Mutating a minibinder against an archaeal PadR domain

A tryptophan on a strand of the target stood out at this site, with lysines and arginines close by and several tyrosines on the neighbouring helices. The target was the PadR N-terminal domain-containing transcription regulator of a Candidatus Bathyarchaeota archaeon, and the binder was a helical minibinder of 69 residues. All structures and binding effects here were model predictions, and experiments might show something different.

Target sequence: MYFNIIKELYKDDLLKIKMMKMSEMEEELVRGVIRNLSRLIILWILRQESRSGYNVLKEMQRLTEQKFHPGIVYPLLYELEDETFISGEWVRKNKRRIKRYTITEKGKELLNRLHRLFEFPMKEILHDFLSNKNS

Starting binder sequence: ELSLLSYIFKYYAEDDDFFPDPELAELFVEKAEEALAAIDDDDDDDEDELEEVFDVAFDAVYREYRRRR

Predicted complex (target, then binder):
């Protein structure tokens, strides 16, 4: 049963087919962008509300309309916790144990710094990229 | 329709970086089964069970992964 649940969460044949059509360098570049954006999204989610790791995964899937692999999300949570951008606490939720994550002041400051980056030096670049001016 | 962020995540999300080692995958299954067996309520809320199972099992795997480094 549990292996089947994990396999169902990993199933995404369309994404694998498209990645097979890209060069190795293109795949590495996109993967790195996705990992860094995932860190930002995790911090943003936790700034809105403290959540378990599982609920962060589900919220990322809801916000991006994509199936996220738990093997991507949980290691990012642990990395952010190790660097103290978030803190985790085991709590009881009825009869169950979950690890609830809360963004720290260090994590909030990181988001504020990134917000200033997008507002001041990156806004023009992102605007041109998203407006199709270079296509 | 799709934002640039959604497009990137839709097409290039990684599939399985956390389980390159079969021993860690077996540890995950072992800990997930232990977590589910410890649940004393046989109700139909599979999402609540998955919440505990994933949080517990991934934590155990991560601690073992760090110990090996």
């Amino acid at each position: 049963m549990y292996f089947n649940i994990i396999k169902e969460l990993y199933k995404d044949d369309l994404l694998k087919i498209k990645m097979m059509k890209m060069s190795e360098m293109e795949e590495e570049l996109v993967r790195g962008v996705i990992r860094n954006l995932s860190r930002l999204i995790i911090l943003w989610i936790l700034r809105q509300e403290s959540r378990s790791g599982y609920n962060v995964l589900k919220e990322m899937q809801r916000l991006t309309e994509q199936k996220f692999h738990p093997g991507i999300v949980y290691p990012l949570l642990y990395e952010l916790e190790d660097e103290t951008f978030i803190s985790g606490e085991w709590v009881r939720k009825n009869k169950r144990r979950i690890k609830r994550y809360t963004i720290t002041e260090k994590g909030k400051e990181l988001l504020n710094r990134l917000h200033r980056l997008f507002e001041f030096p990156m806004k023009e670049i992102l605007h041109d990229f998203l407006s199709n001016k270079n296509s | 329709e799709l934002s640039l962020l959604s497009y990137i995540f839709k097409y290039y999300a990684e599939d399985d970086d956390f389980f390159p080692d079969p021993e860690l995958a077996e540890l995950f299954v072992e800990k997930a089964e232990e977590a589910l067996a410890a649940i004393d309520d046989d109700d139909d809320d599979d999402e609540d069970e998955l919440e505990e199972v994933f949080d517990v099992a991934f934590d155990a795997v991560y601690r073992e992964y760090r110990r090996r480094r």

In the starting model, most contacts came from the binder's third helix. Its Glu47 and Glu51 lay against target Tyr54, while its Asp48 and Glu52 met target Arg96. Binder Asp55, Val56 and Asp59 gathered around the tryptophan, Trp90, and binder Phe54 and Phe58 rested on target Pro70 and Tyr74. Further along, binder Tyr62 and Arg66 reached target Asp82. Each candidate was made from, and compared with, the best design so far, called the parent sequence.

Binding to the target after D42Q was predicted to be about unchanged. Binder position 42 lay in an acidic loop, and neither aspartate nor glutamine held a lasting contact there. The pose moved, but the charge appeared dispensable, and the parent sequence was kept.

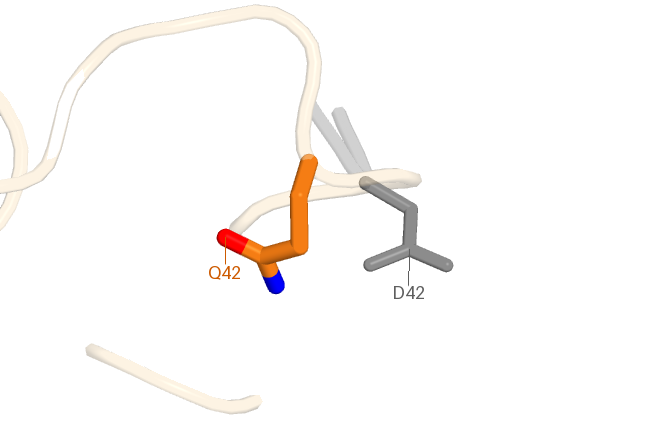
The binder's D42Q site, with no target residue near enough to draw; close-ups show old side chains in gray, new ones in orange and target residues in blue. Dashes in these pictures mark polar contacts in a single prediction; the discussion ignores those that don't recur across predictions.

Following D15K + F58I, the modelled complex was far less stable, and no reliable pose emerged. Binder Asp15, in a loop, had only grazed target His69, whereas Phe58 in the third helix had covered target Pro70, Tyr74 and Tyr78. A smaller, branched isoleucine might fill that ring-lined surface poorly, although the charge reversal at 15 could also have contributed. Both mutations were dropped.

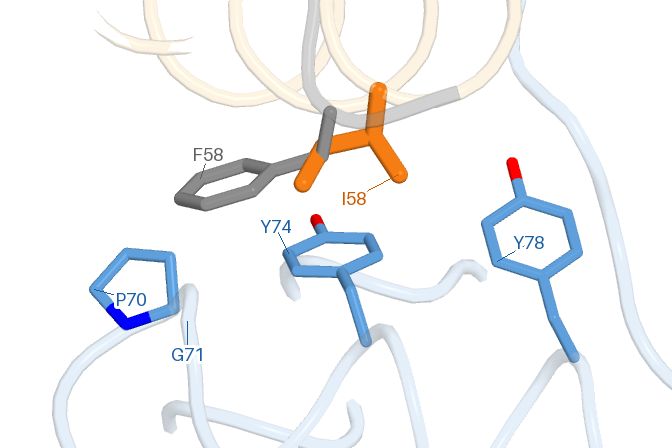
F58I beside target Pro70, Gly71, Tyr74 and Tyr78.

Candidate S6G + I8Y + E33D was roughly neutral for predicted binding. None of the original residues, in the binder's first two helices, had a regular contact. The new Tyr8 brushed target Ile6 and His69, while the pose shifted and binder Asp48 lost its salt bridge to target Arg96. The parent sequence stayed.

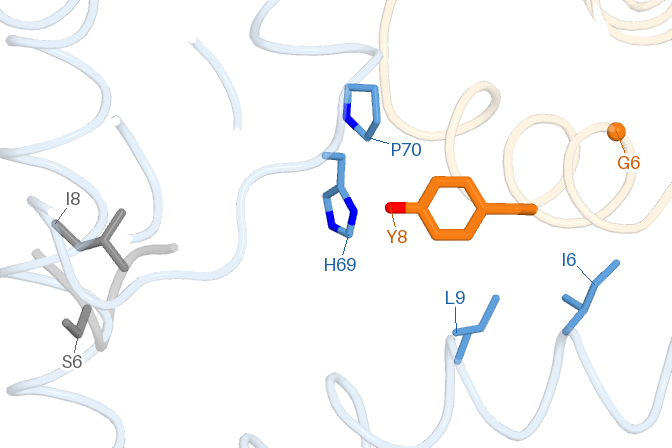
I8Y and S6G near target Ile6, Leu9, His69 and Pro70, with the old binder overlaid on the new pose.

Predicted binding after K10N + Y62L was much the same. Binder Tyr62 had lain on target Tyr78 and hydrogen-bonded to Asp82. Leucine could not make that bond, but rested against target Tyr74, Pro75 and Tyr78, and Asn10 in the first helix just reached target Tyr10. In the shifted pose, binder Tyr11 and Arg66 found new packing, while binder Asp48, Phe58 and Asp59 gave up contacts. Gains and losses may have cancelled, and neither mutation was retained.

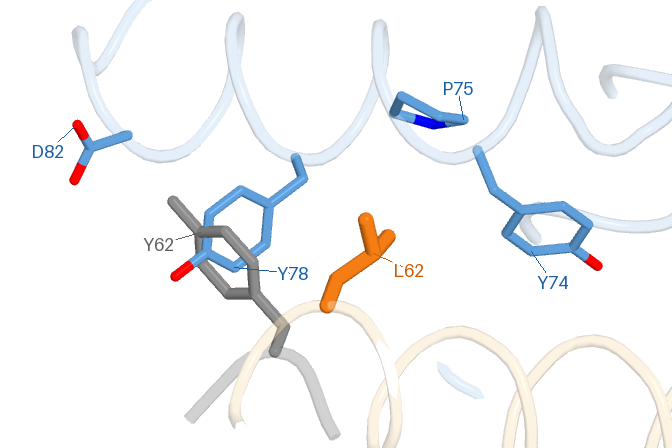
Y62L among target Tyr74, Pro75, Tyr78 and Asp82.

Following E52Y + D55I, the complex was predicted to be much less stable, with no dependable placement of the binder. Both positions lay in the third helix. Binder Glu52 had hydrogen-bonded to the backbone of target Arg97, and Asp55 to the backbone of target Gly53, Tyr54 and Lys99, as well as to Tyr74. Isoleucine has no polar group to satisfy such partners, a plausible cause, though the bulky tyrosine at 52 was not tested separately. The pair was discarded.

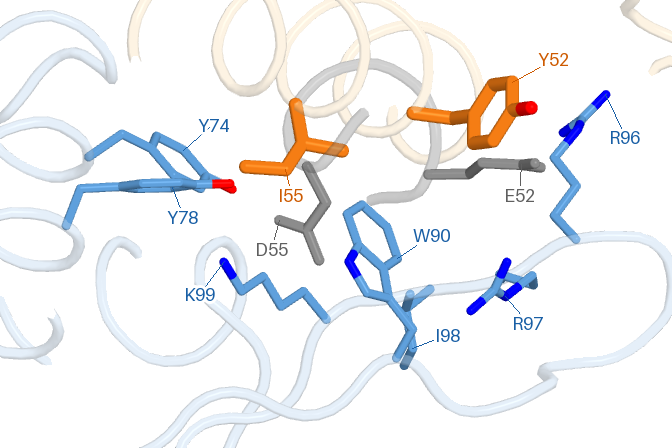
D55I and E52Y near target Tyr74, Trp90, Arg96, Arg97 and Lys99.

Candidate D55Y was strongly unfavorable for predicted binding, and its pose could not be assigned with confidence. This single mutation isolated binder Asp55. A short carboxylate suits a pocket of backbone amides because it can accept hydrogen bonds from several directions at close range. Tyrosine was probably too large and could not reproduce that geometry, so aspartate stayed.

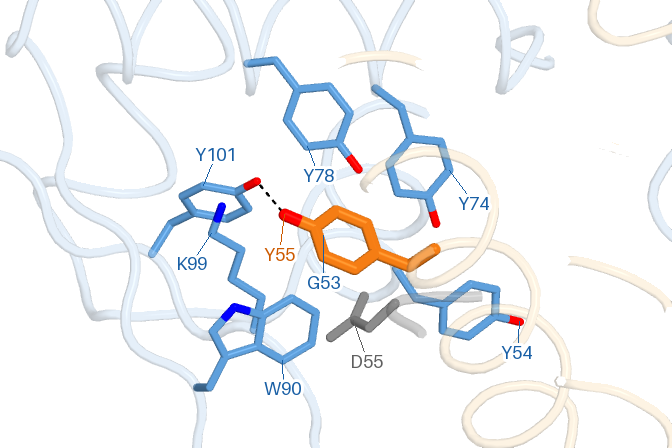
D55Y surrounded by target Gly53, Tyr54, Tyr74, Trp90 and Lys99.

Binding after A32P + R66P was predicted to fall sharply, and the model settled on no credible pose. Binder Ala32 had made no sustained contact, while Arg66 had formed a salt bridge with target Asp82. Proline removed that charge, and because it lacks a backbone amide hydrogen, it may also have disrupted both the second and third helices. Neither mutation went forward.

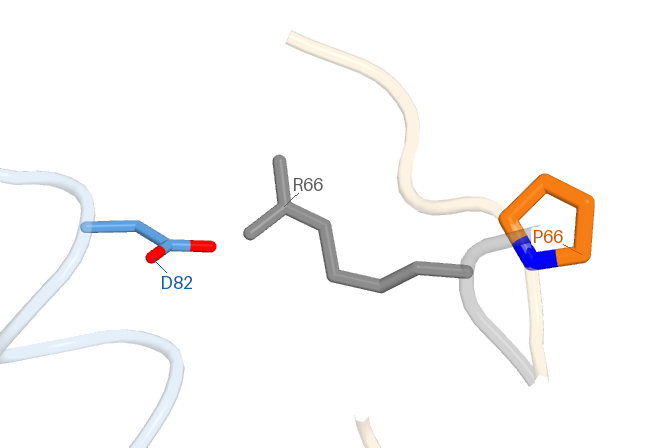
R66P opposite target Asp82.

Following Y11F + F28V, the modelled complex was less stable. Neither binder position held a steady contact before or after. The pose changed, with new salt bridges from binder Asp15 to target Arg31 and from binder Asp48 to target Lys93, but binder Phe58 came off target Tyr78. Shrinking Phe28 in the second helix might have disturbed the binder's own packing, though the contacts did not establish a cause. The parent sequence was unchanged.

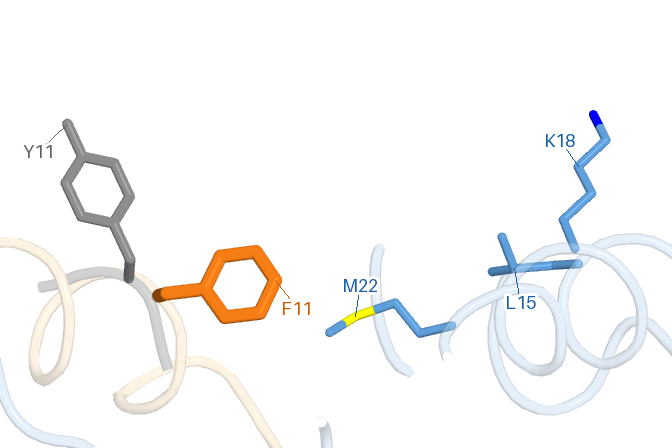
Y11F with target Leu15, Lys18 and Met22.

Candidate S6A + Y7H + A13H had an essentially neutral predicted effect. These positions in the binder's first helix stayed clear of regular contact with the target. The pose moved and binder Phe18 left target Gly71 at little apparent cost, and the mutations were set aside.

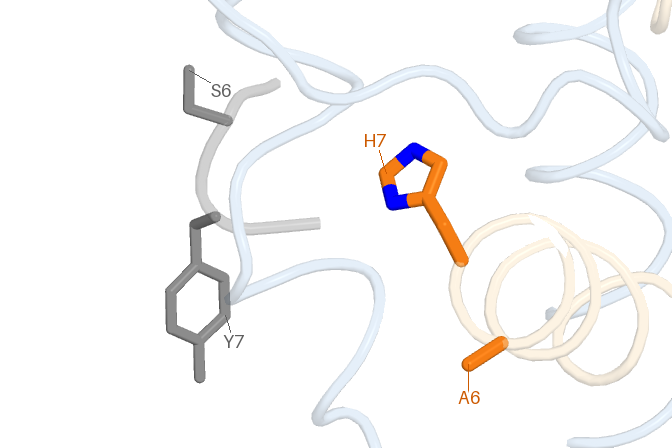
Y7H and S6A, with the old binder overlaid on the new pose and no target residue within drawing range.

Binding after S6M + E47F + E51N was predicted to be far weaker, with no trustworthy pose. Binder Ser6 had been out of contact, but Glu47 had hydrogen-bonded to target Tyr54, and Glu51 had bonded to target Ser52 and Asn55 and paired with Lys93. Removing both acids from the early turns of the third helix probably made a poor match for this polar, basic patch. The individual shares were unknown, and all the mutations were dropped.

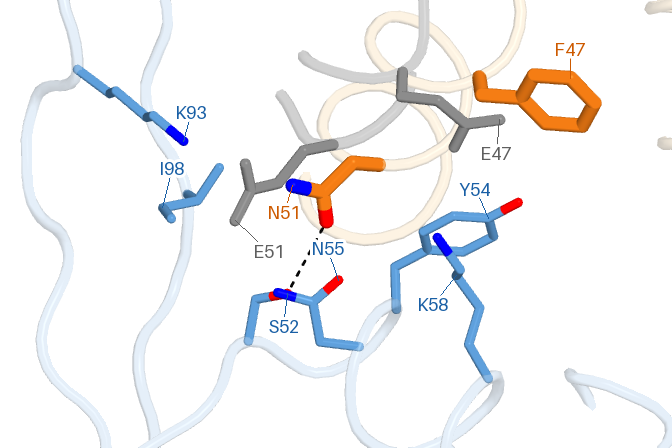
E51N and E47F facing target Ser52, Tyr54, Asn55, Lys58 and Lys93.

Following E47R, the predicted complex was less stable. Binder Glu47 had both rested on target Tyr54 and hydrogen-bonded to it, whereas arginine only skimmed the ring in a shifted pose. Losing that bond and placing a positive charge near target Lys58 were the likely penalties. Glutamate was kept.

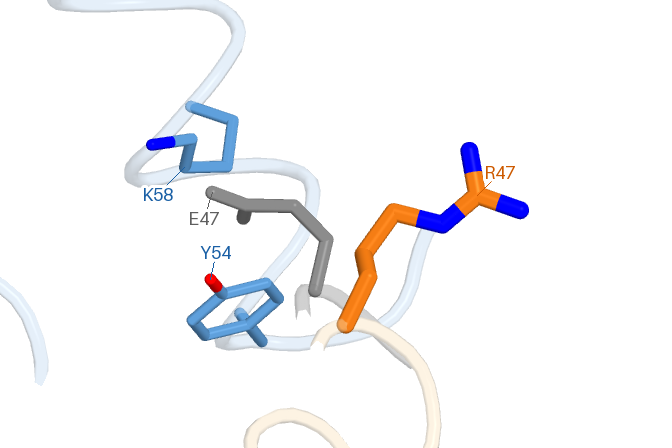
E47R next to target Tyr54 and Lys58.

Candidate Y11Q + D55Q was unfavorable for predicted binding and gave no reliable pose. Binder Tyr11 had lacked a lasting contact, so suspicion fell mainly on the loss of Asp55. Glutamine can hydrogen-bond, but it is longer and uncharged, which suggested that polarity alone was not enough for the pocket by target Gly53 and Tyr54. The parent sequence again stayed.

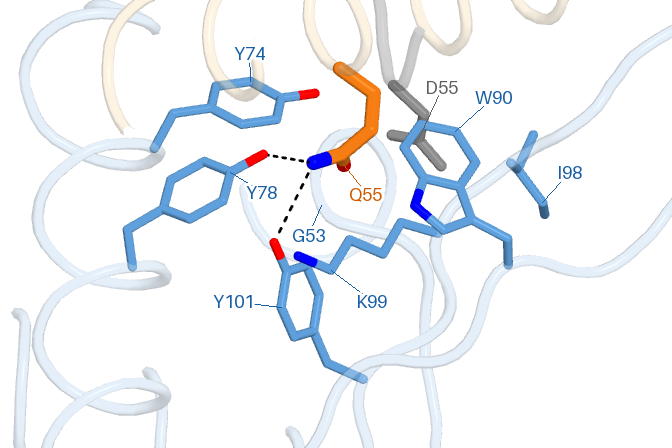
D55Q amid target Gly53, Tyr74, Trp90, Ile98 and Lys99.

Binding to the target after F9I was predicted to improve. Neither residue at this position in the binder's first helix was in steady contact with the target. The pose shifted, and the backbone of binder Asp55 gained a hydrogen bond to target Tyr74. The benefit seemed indirect, perhaps arising from how the binder's helices sat together. This candidate became the parent sequence.

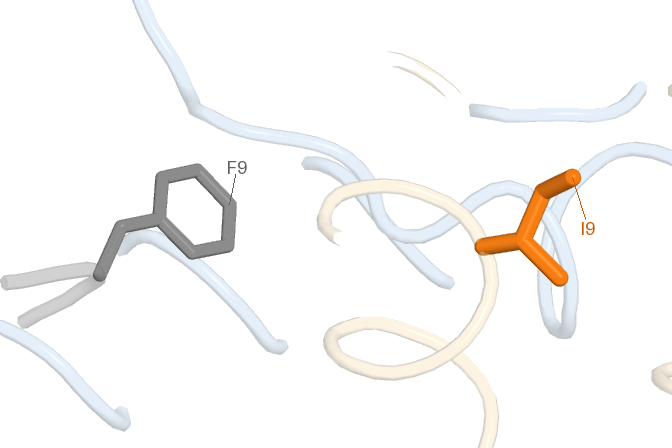
F9I, with the old binder overlaid on the new pose and no target residue close enough to show.

Following D17P + R66K, the modelled complex was less stable. Binder Lys66 preserved the salt bridge with target Asp82, and Pro17 added packing on target Pro75. However, the pose moved and the neighbouring binder Phe18 lost the hold it had in the new parent sequence on target His69, Gly71 and Ile72. Proline may have constrained the loop unhelpfully, although the mutations were not separated. Both were discarded.

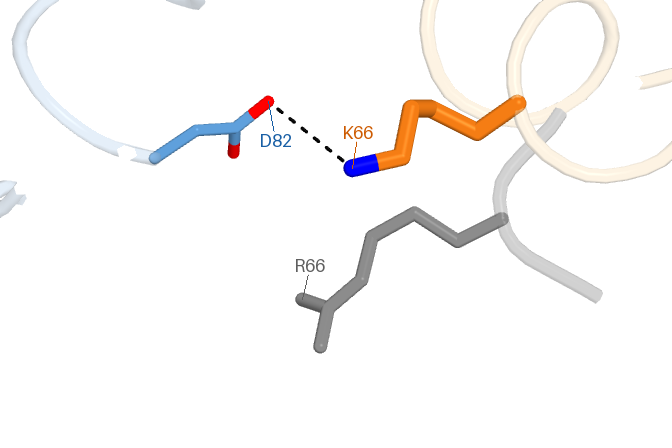
R66K alongside target Asp82.

Candidate I39M + E52S + F54L was favorable for predicted binding. In the binder's loop, Met39 packed against target Arg96, which isoleucine had not done. In the third helix, Ser52 kept the hydrogen bond to the backbone of target Arg97, and Leu54 covered target Tyr54, Pro70 and Tyr74 as phenylalanine had. Binder Asp44 also gained a salt bridge with target Arg96, and binder Asp55 came against target Ile98. Smaller side chains with the same main contacts, plus closer enclosure of the arginine, may explain the gain, but no one mutation could be credited. All three entered the parent sequence.

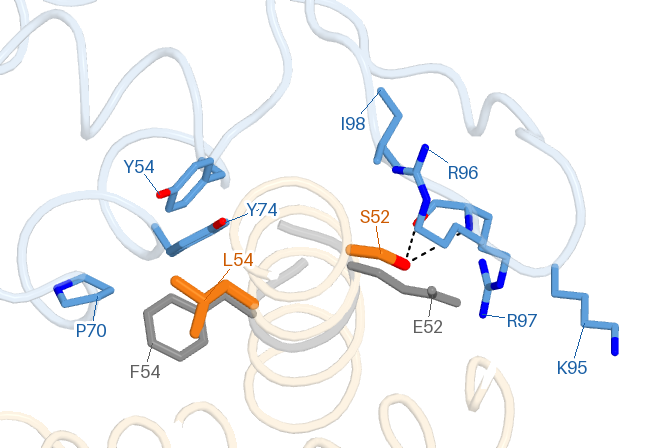
F54L and E52S with target Tyr54, Pro70, Tyr74, Arg96 and Arg97.

Binding after Y12G + E47D + Y62F was predicted to be greatly reduced. In the parent sequence, Tyr12 of the binder's first helix had packed on target His69 and Pro70, with a backbone hydrogen bond to His69, and glycine kept none of this. Binder Asp47 retained the glutamate's contacts with target Tyr54 and Lys58, while Phe62 stayed on target Tyr78 but lost the bond to Asp82. The shifted pose brought some new contacts but cost binder Asp55 hydrogen bonds to target Tyr54 and Tyr74. Replacing Tyr12 with a helix-weakening glycine was a plausible but unproven cause, and the candidate was dropped.

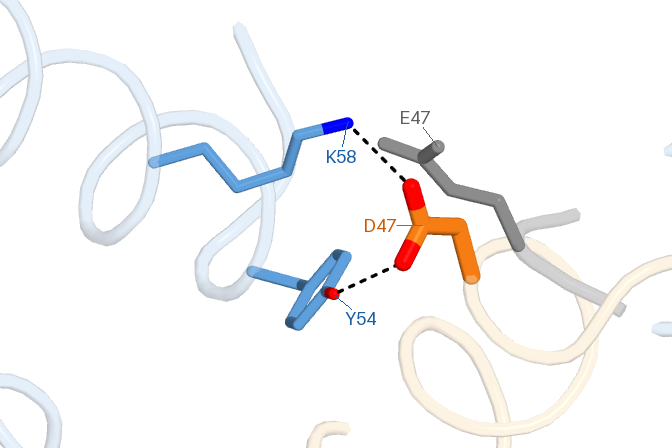
E47D beside target Tyr54 and Lys58.

Following Y11D + D42Q, the complex was predicted to be more stable. Neither binder position made a persistent contact before or after, so the contacts did not explain the gain. D42Q alone had been neutral, which hinted at Y11D, but that test had used an earlier parent sequence. Both mutations were carried forward.

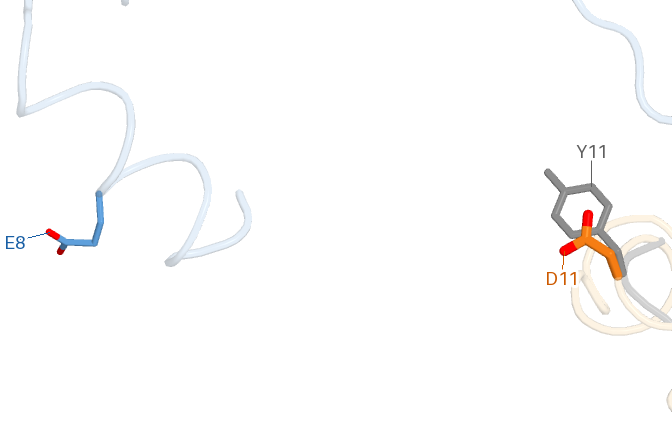
Y11D near target Glu8.

That candidate was the best overall, carrying F9I + Y11D + I39M + D42Q + E52S + F54L. Its predicted binding was far better than that of the starting design, and its interface was modelled with confidence.

Final binder sequence: ELSLLSYIIKDYAEDDDFFPDPELAELFVEKAEEALAAMDDQDDDDEDELESVLDVAFDAVYREYRRRR

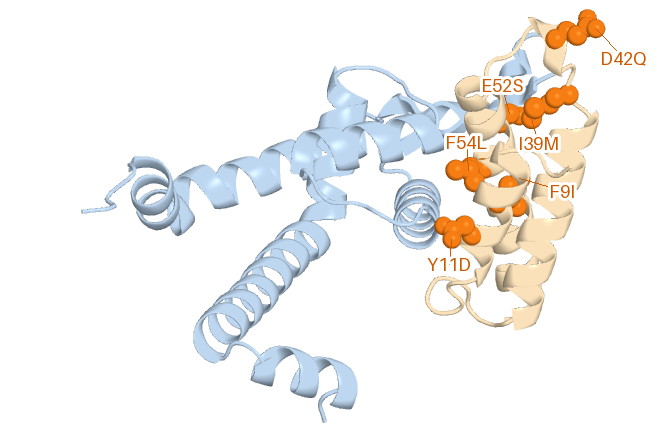
The whole final complex, with the target in pale blue, the binder in pale orange and side chains that differ from the start as orange spheres.

For this target, the predictions favored a binder helix anchored by Asp55, with its short carboxylate against the backbone of target Gly53, Tyr54 and Lys99, beside Trp90. Every candidate that replaced it lost a reliable pose. They also favored acids at binder 47 and 51, facing target Tyr54, Lys58, Ser52 and Asn55, and at 59, facing target Lys99. Hydrophobic side chains at binder 54 and 58 covered target Pro70 and Tyr74, with leucine sufficient at 54 and phenylalanine best left in place at 58.

Around that core, the favored design had Met39, Asp44, Asp48 and Ser52 against target Arg96, the aromatic Tyr12 and Phe18 against target His69, a packing side chain at 62 on target Tyr78, and a positive charge at 66 for target Asp82. The predictions argued against a bulky or uncharged residue at binder 55 and a positive charge at 47. Less directly, since they came with other mutations, they also argued against prolines in the helices or next to Phe18, and against glycine in place of Tyr12.